The target is a DUF6933 domain-containing protein from Bacillus.

Target sequence: MQLIQCTKKLADEMKIKVQKIDAADFNPLYCWHANLFKIGRKKCVMFMNNATRYHFVIYGVLKKDLQNLHLVFKKNLTTNLLLDGIDPEIIEQYLNQDSIVQFAATNNRSIISQINESIFAVDHYFYYELVEKKQEFIDLAAMNQWLNHQIMLKLSKYPVEMMKDALEGIKQ

Starting minibinder sequence: GPKLMILQIKQIHLLSKDGRVFIVFAKDKDGVDWNFLFKKIDESNLYDVEVKRADSDEIVKYKGYVTIDANAILTVKEA

In silico complex, binder last:
């Protein structure tokens, strides 16, 4: 089961009502915080894992995507994990087509703050790629990989490494 | 007088391959989170600096000297 903890802004756009959860009932590796934001006129959703801080953006969400966010989440997460080299068998154990996705309210201000920092990074990634490098389009897969990598300083871990390690822990 | 900021780095994201354009998320001594964009101007260690508090929409831009030490301490001094 996957839990998606939506900000009020995202829940309102989805036209759903969400309730707080008891954190003791959930494994944080299977929990995500999500927020809605815009790049120009395009609506976007960022998901960030509660345990690992692994995160990714879905760019250009339509009303139908917001009404089916559970499917959009599963598809995009699978794609990003595959591109990061995660074994497809592990991905299936962690996230399969038949697994339930539950929506709830947010409960962690630190994760929301980190989502907002990553949104700042995304805004500058778009400007730099389109304006400074004069690219015709954004490679969204490359951007999501970039978000999960940081310069190795003694004080930080890469979110992708955290996620790989956590997912290897579920392997039998 | 020139503004001086000394902060503990949380994360760095490189925008350019040559390392001349990058983003820093950092925390000051009072626990306040700051977002920086740095664009190196030339060989003088002078940067175009864009900075905001994480919880504010107010963006401040100036030219400054930037150092990062072995303990992940960011020092930014307004030129």
């Amino acid at each position: 089961m996957q839990l998606i903890q939506c900000t009020k802004k995202l829940a309102d756009e989805m036209k759903i009502k969400v309730q707080k959860i008891d954190a003791a009932d959930f494994n944080p590796l299977y929990c995500w915080h999500a927020n809605l934001f815009k790049i120009g006129r395009k609506k976007c959703v960022m998901f960030m894992n509660n345990a690992t801080r692994y995160h990714f953006v879905i760019y250009g969400v339509l009303k139908k995507d917001l009404q089916n966010l559970h499917l959009v989440f599963k598809k995009n997460l699978t794609t990003n994990l595959l591109l990061d080299g995660i074994d497809p068998e592990i991905i299936e154990q962690y996230l399969n087509q038949d697994s339930i996705v539950q929506f709830a309210a947010t409960n962690n201000r630190s994760i929301i703050s980190q989502i907002n920092e990553s949104i700042f990074a995304v805004d500058h990634y778009f400007y730099y790629e389109l304006v400074e490098k004069k690219q015709e389009f954004i490679d969204l897969a490359a951007m999501n990989q970039w978000l999960n990598h940081q310069i190795m300083l003694k004080l930080s871990k890469y979110p992708v490494e955290m996620m790989k390690d956590a997912l290897e822990g579920i392997k039998q | 007088g020139p503004k001086l900021m000394i902060l503990q780095i949380k994360q760095i994201h490189l925008l350019s391959k040559d390392g001349r354009v990058f983003i820093v998320f950092a925390k000051d001594k009072d626990g306040v989170d700051w977002n920086f964009l740095f664009k190196k101007i030339d060989e003088s260690n002078l940067y175009d600096v864009e900075v905001k508090r994480a919880d504010s929409d107010e963006i401040v831009k100036y030219k400054g000297y930037v150092t990062i030490d072995a303990n992940a301490i960011l020092t930014v001094k307004e030129a």

Every structure and outcome here comes from computer prediction, and none from a laboratory measurement.

## Variant 1: p.Gln11Ser

The mutation p.Gln11Ser, in the binder's first strand, scores above the starting design. Gln11 rests against target Gln150, whereas the smaller serine meets target Met152. Nearby, binder Lys10 gains a backbone-to-backbone hydrogen bond with target Leu153, and binder His13 a hydrogen bond to target Gln150, although some neighboring packing is lost. A shorter side chain may let the two backbones pair more closely. This variant becomes the current lead.

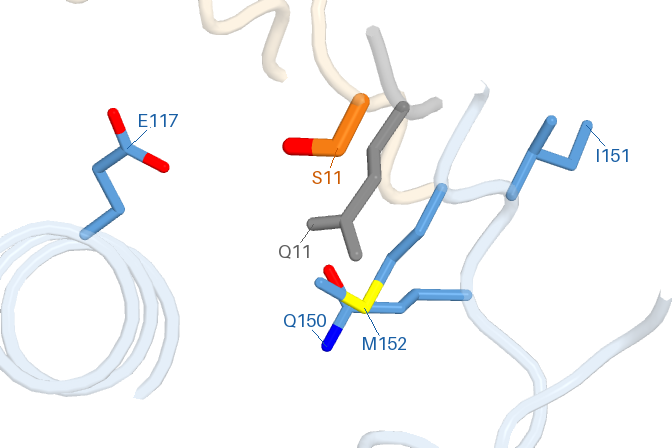
The p.Gln11Ser site, with the old side chain gray, the new one orange, and target Glu117, Gln150, Ile151 and Met152 blue. Dashes in these pictures mark polar contacts in a single prediction; a bond that most other predictions lack is treated as absent in the text.

## Variant 2: p.Lys10Ala and p.Leu15Arg

Combining p.Lys10Ala in the first strand with p.Leu15Arg in the following loop gives a variant that scores far below the current lead. In the lead, Lys10 forms a salt bridge with target Glu117, and Leu15 nestles among target His124, Tyr125, Tyr128 and Trp146. The variant cannot be placed reliably on the target. Removing a charge pair or pushing a charge into an aromatic cluster could each be responsible.

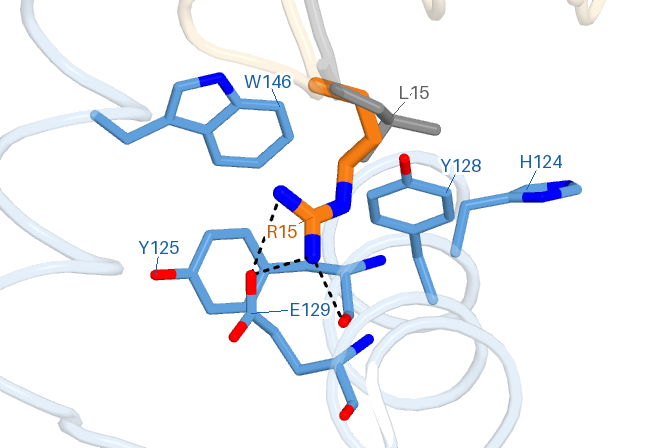
Binder p.Leu15Arg with target His124, Tyr125, Tyr128 and Trp146.

## Variant 3: p.Lys52Met

With p.Lys52Met in the fourth strand, predicted binding is essentially unchanged, and the lead keeps its lysine. Both side chains lie against target Phe120. This suggests that the contact relies on lysine's hydrocarbon stem, which methionine can imitate, more than on its charge.

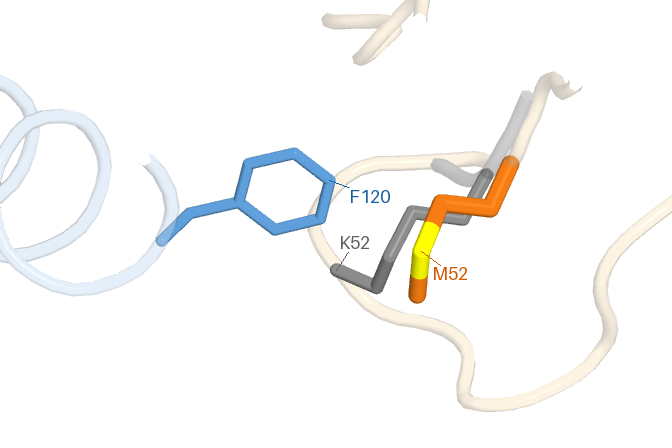
Binder p.Lys52Met beside target Phe120.

## Variant 4: p.Asn35Gln

The third-strand variant p.Asn35Gln is predicted to bind much more weakly than the current lead. Glutamine keeps the amide, adds one methylene group and touches target Phe120 as asparagine does. Space may be tight here, but the contacts do not explain so large a drop.

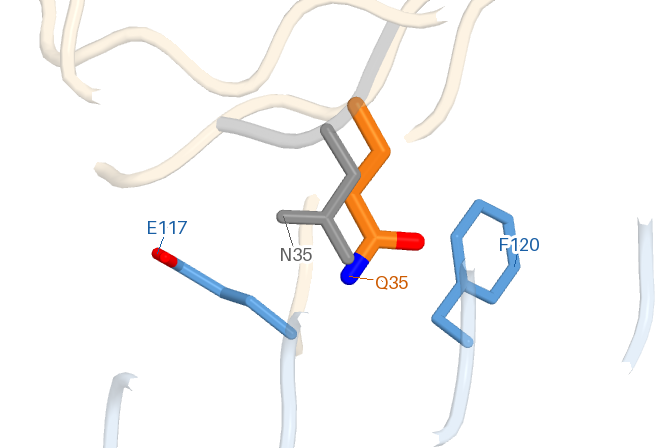
Binder p.Asn35Gln with target Glu117 and Phe120.

## Variant 5: p.His13Phe

Tighter binding is predicted for p.His13Phe, in the first strand. Histidine contacts target Ala121, Trp146 and Gln150. Phenylalanine keeps these neighbors and also reaches target Ser118. It gives up histidine's hydrogen bond to Gln150, but the backbone of binder Leu14 now bonds to that residue. A larger, less polar ring probably fills this partly hydrophobic site better. The mutation is carried forward.

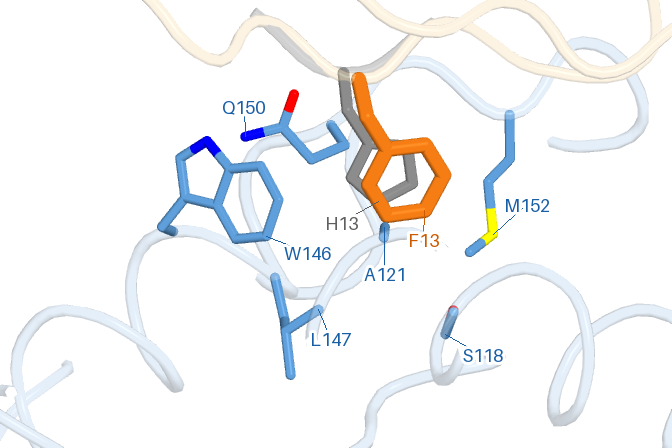
Binder p.His13Phe among target Ser118, Ala121, Trp146 and Gln150.

## Variant 6: p.Ser16Met and p.Asn35Met

Together, p.Ser16Met in the loop and p.Asn35Met in the third strand score below the current lead. Binder residue 16 trades target Tyr128 for target Lys133, which also gains a hydrogen bond to the backbone of binder Leu15. Met35 stays against target Phe120. Neither mutation is tested alone, although the result agrees with variant 4 in suggesting that longer side chains fit poorly at position 35.

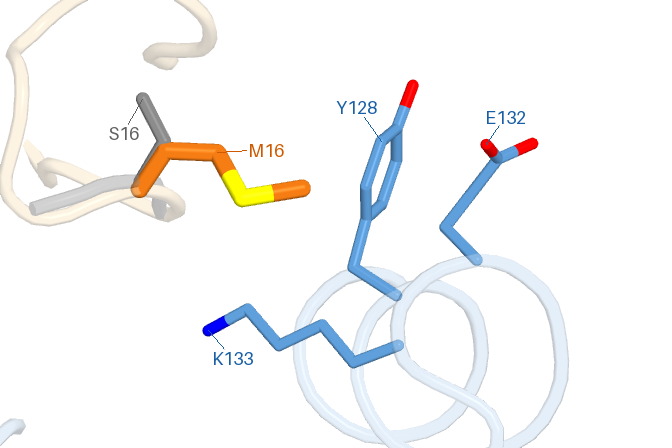
Binder p.Ser16Met near target Tyr128, Glu132 and Lys133.

## Variant 7: p.Ile12Tyr and p.Phe25Lys

The pair p.Ile12Tyr and p.Phe25Lys, in the first and second strands, scores far below the current lead. Beforehand, the backbone of Ile12 pairs with that of target Ile151, while Phe25 lies against target Glu117 and Phe120. Afterward, no dependable arrangement of the complex emerges. Tyrosine might crowd the backbone pairing, and lysine removes an aromatic surface, but their effects cannot be separated here.

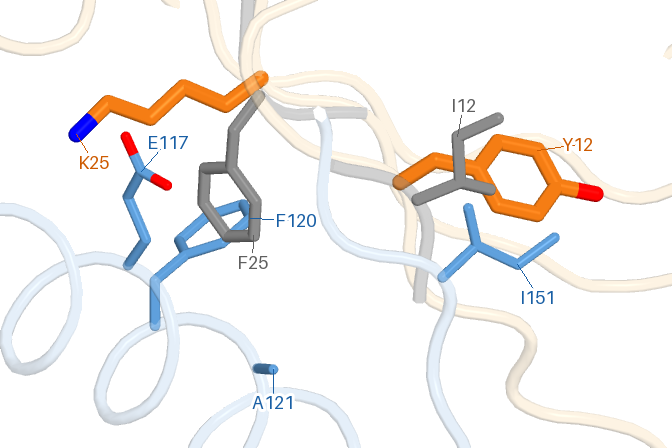
Binder p.Phe25Lys and p.Ile12Tyr with target Glu117, Phe120, Ala121 and Ile151.

## Variant 8: p.Leu14Pro

At the end of the first strand, p.Leu14Pro weakens predicted binding. The leucine backbone forms hydrogen bonds with target Trp146 and Gln150, and with proline only the bond to Trp146 remains. Proline has no backbone NH and restricts the shape of the chain, so it plausibly suits poorly a position that binds through its main chain.

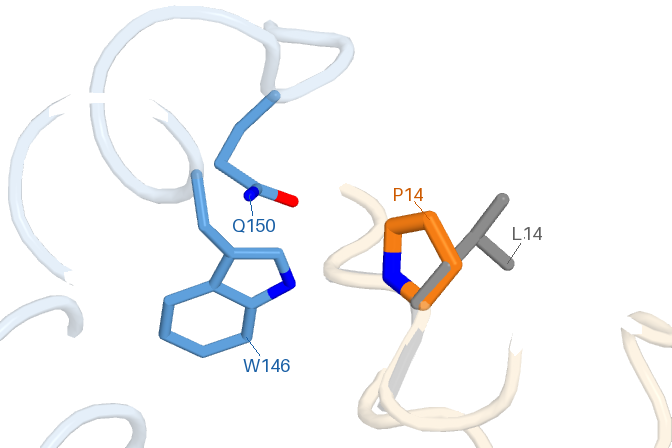
Binder p.Leu14Pro beside target Trp146 and Gln150.

## Variant 9: p.Ile12Leu

The first-strand mutation p.Ile12Leu scores about level with the current lead and is not retained. Leucine preserves the backbone hydrogen bond with target Ile151 and adds packing against it, while a hydrogen bond to target Gln150 shifts from binder Leu14 to binder Ser11. With the backbone pairing intact, either aliphatic isomer seems to serve.

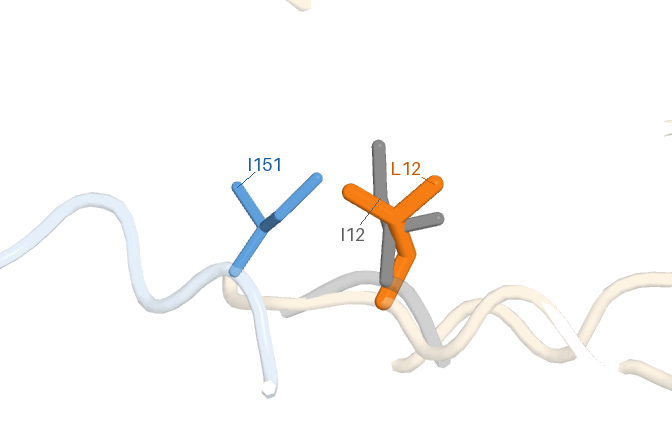
Binder p.Ile12Leu next to target Ile151.

## Variant 10: p.Ala72Arg

A binder carrying p.Ala72Arg in its sixth strand is predicted to bind more weakly. Alanine only grazes target Leu153, whereas arginine presses against it. More contact need not help: bringing a charged group beside a hydrophobic side chain may cost more in lost hydration than the packing returns.

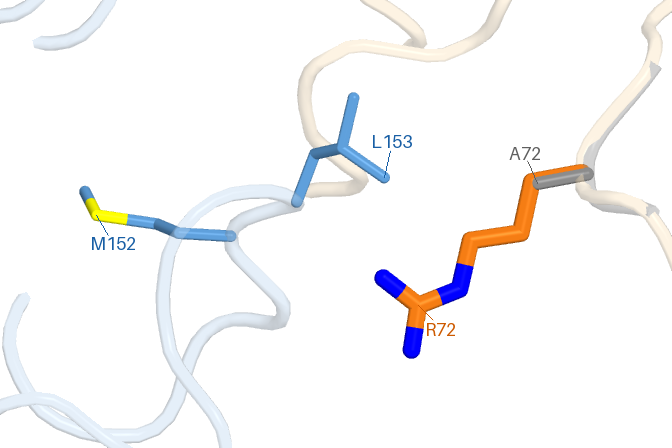
Binder p.Ala72Arg with target Met152 and Leu153.

## Variant 11: p.Leu15Ala

The loop variant p.Leu15Ala scores below the current lead. Leucine fits among target His124, Tyr125, Tyr128 and Trp146, but alanine merely brushes His124 and Trp146. Binder Ser16 and Val21 also lose touch with target Tyr128. The leucine appears to act as a hydrophobic anchor that holds its neighbors against the target as well.

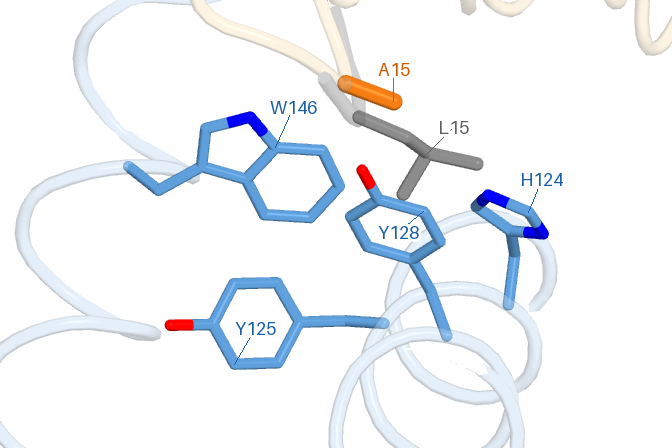
Binder p.Leu15Ala among target His124, Tyr125, Tyr128 and Trp146.

## Variant 12: p.Phe25Arg

Predicted binding falls sharply with p.Phe25Arg in the second strand. Phenylalanine covers target Glu117 and Phe120, while the arginine variant has no trustworthy docked position. Here a lone mutation at position 25 is enough, which suggests that the ring matters and that its loss could also account for variant 7.

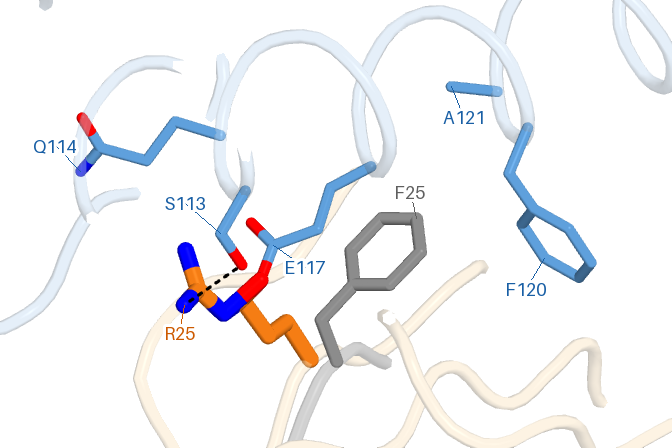
Binder p.Phe25Arg near target Ser113, Glu117, Phe120 and Ala121.

## Variant 13: p.Leu37Phe and p.Ala72Gly

With p.Leu37Phe in the third strand and p.Ala72Gly in the sixth, the binder is predicted to bind more tightly. Leu37 scarcely reaches target His124, whereas Phe37 settles against both His124 and target Tyr127. Gly72, like alanine, only skims target Leu153. Binder Ser11 also gains a hydrogen bond to target Gln150 as binder Leu14 loses its own. The added aromatic packing is a plausible cause, but neither mutation is isolated. Both pass into the current lead.

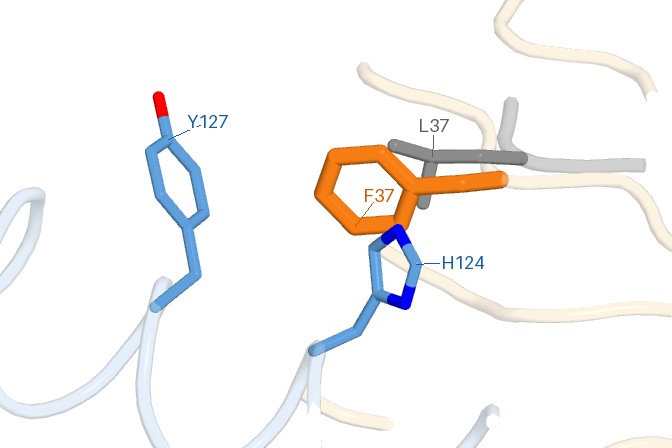
Binder p.Leu37Phe with target His124 and Tyr127.

## Variant 14: p.Glu50Met and p.Lys52Tyr

The fourth-strand pair p.Glu50Met and p.Lys52Tyr scores far below the current lead. Glu50 lies against target His124 and forms a hydrogen bond with it, while methionine loses the bond and most of the contact. Tyr52 remains on target Phe120. Farther away, binder Ser11 and Ile12 lose packing against target Gln150 and Ile151. The missing polar contact, the bulk of tyrosine or both may be at fault.

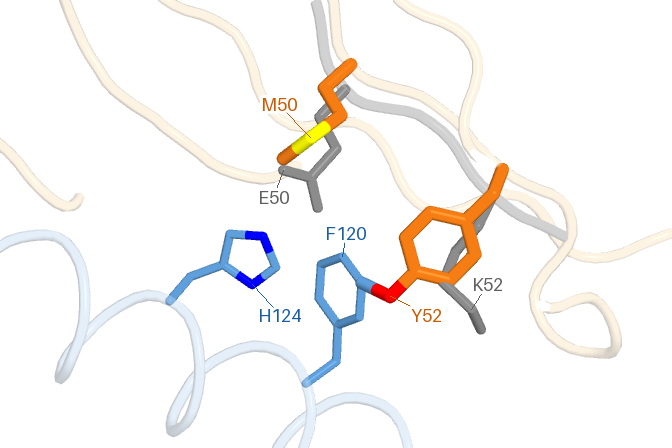
Binder p.Glu50Met and p.Lys52Tyr beside target Phe120 and His124.

## Variant 15: p.Phe25Arg

Made in the lead that now carries Phe37 and Gly72, p.Phe25Arg again scores far below its parent. This time the contacts can be read: arginine forms a salt bridge with target Glu117 but loses phenylalanine's contact with target Phe120. A new charge pair apparently cannot repay the loss of aromatic packing, even where a nearby acid makes a basic residue look attractive.

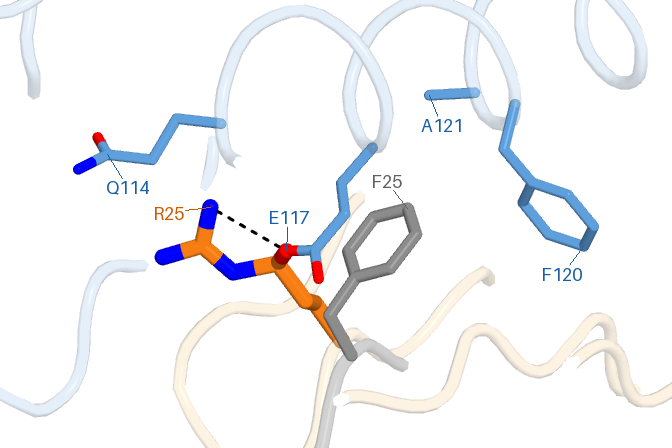
Binder p.Phe25Arg with target Gln114, Glu117, Phe120 and Ala121.

## Variant 16: p.Ile12Gln and p.Lys52Thr

Weaker binding is predicted when p.Ile12Gln in the first strand accompanies p.Lys52Thr in the fourth. Gln12 loses isoleucine's backbone hydrogen bond with target Ile151 and keeps only glancing contact there. The short threonine hardly reaches target Phe120, on which lysine rests. Either loss could matter, and the neutral mutations at these positions, in variants 3 and 9, preserve those same contacts.

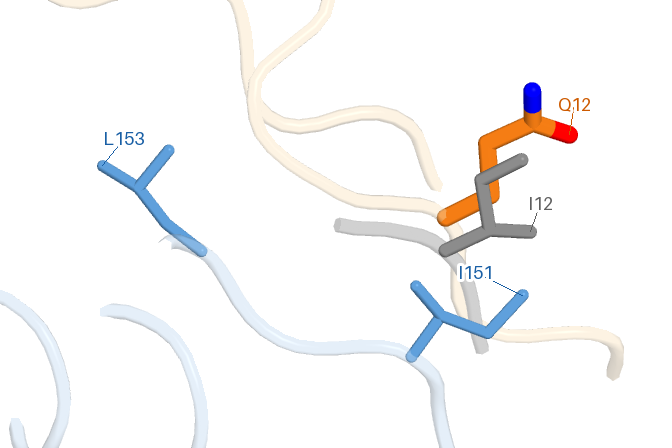
Binder p.Ile12Gln near target Ile151 and Leu153.

## Variant 17: p.Val21Ala

In the second strand, p.Val21Ala makes no appreciable difference to predicted binding, so valine stays. Alanine still contacts target Tyr128, and binder Ser16 now meets that ring too. The extra bulk of valine seems dispensable.

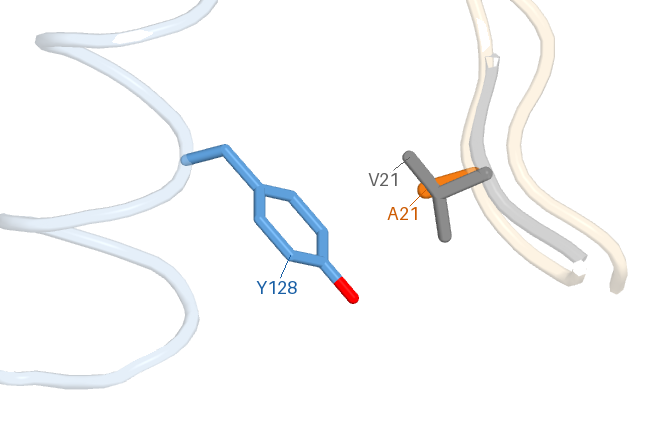
Binder p.Val21Ala beside target Tyr128.

## Variant 18: p.Phe13Thr

The first-strand variant p.Phe13Thr scores below the current lead. Phenylalanine spans target Ala121, Trp146, Leu147 and Gln150, whereas threonine reaches only Trp146. Binder Ile12 and Leu14 also lose their packing against target Ile151. As in variant 5, the site appears to favor a large nonpolar ring.

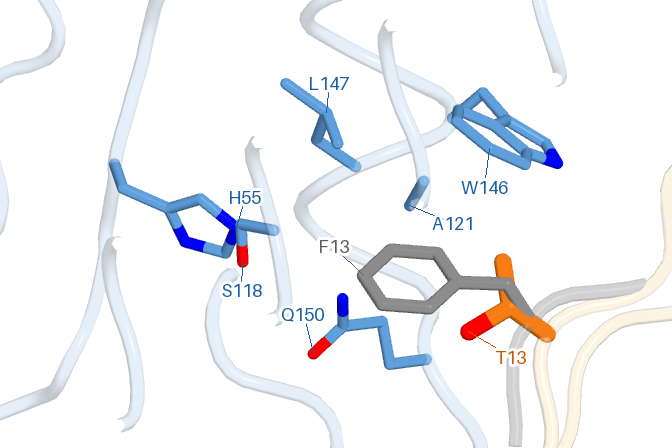
Binder p.Phe13Thr among target Ala121, Trp146, Leu147 and Gln150.

## The resulting design

The best design overall is variant 13, which carries p.Gln11Ser, p.His13Phe, p.Leu37Phe and p.Ala72Gly. It scores far above the starting design, and its interface is predicted with confidence.

Final sequence: GPKLMILQIKSIFLLSKDGRVFIVFAKDKDGVDWNFFFKKIDESNLYDVEVKRADSDEIVKYKGYVTIDANGILTVKEA

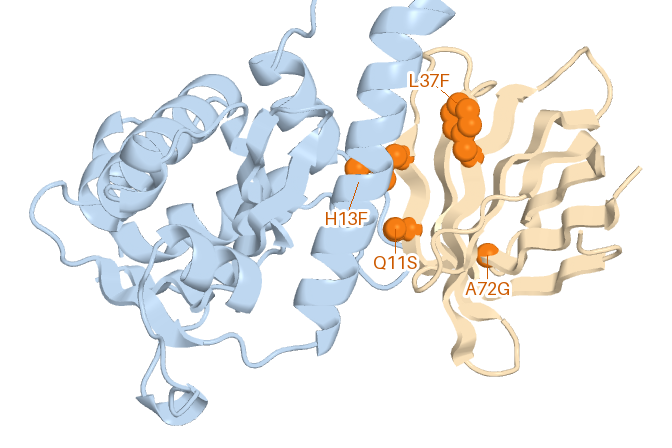
The whole final complex, with the target pale blue, the binder pale orange and the side chains that differ from the start as orange spheres.

The predictions favor a binder whose first strand pairs with the target loop from Gln150 to Leu153, using the backbone at binder positions 10 and 12. That strand does best with a small serine at 11, isoleucine or leucine at 12 and phenylalanine at 13. Against the target's aromatic helical surface, the predictions favor leucine at binder position 15 and phenylalanine at 25. Phenylalanine at 37 probably helps too, although it is seen only alongside glycine at 72.

Among the binder's polar residues, Asn35 is worth keeping. So, less certainly, are Lys10 opposite target Glu117 and Glu50 opposite target His124, which are changed only in paired mutations. Binder position 52 accepts a long, flexible lysine or methionine, and position 21 accepts valine or alanine. The predictions argue most strongly against a positive charge in place of the ring at 25 and against glutamine at 35. They also disfavor proline at 14, small side chains at 13 or 15, and arginine at 72.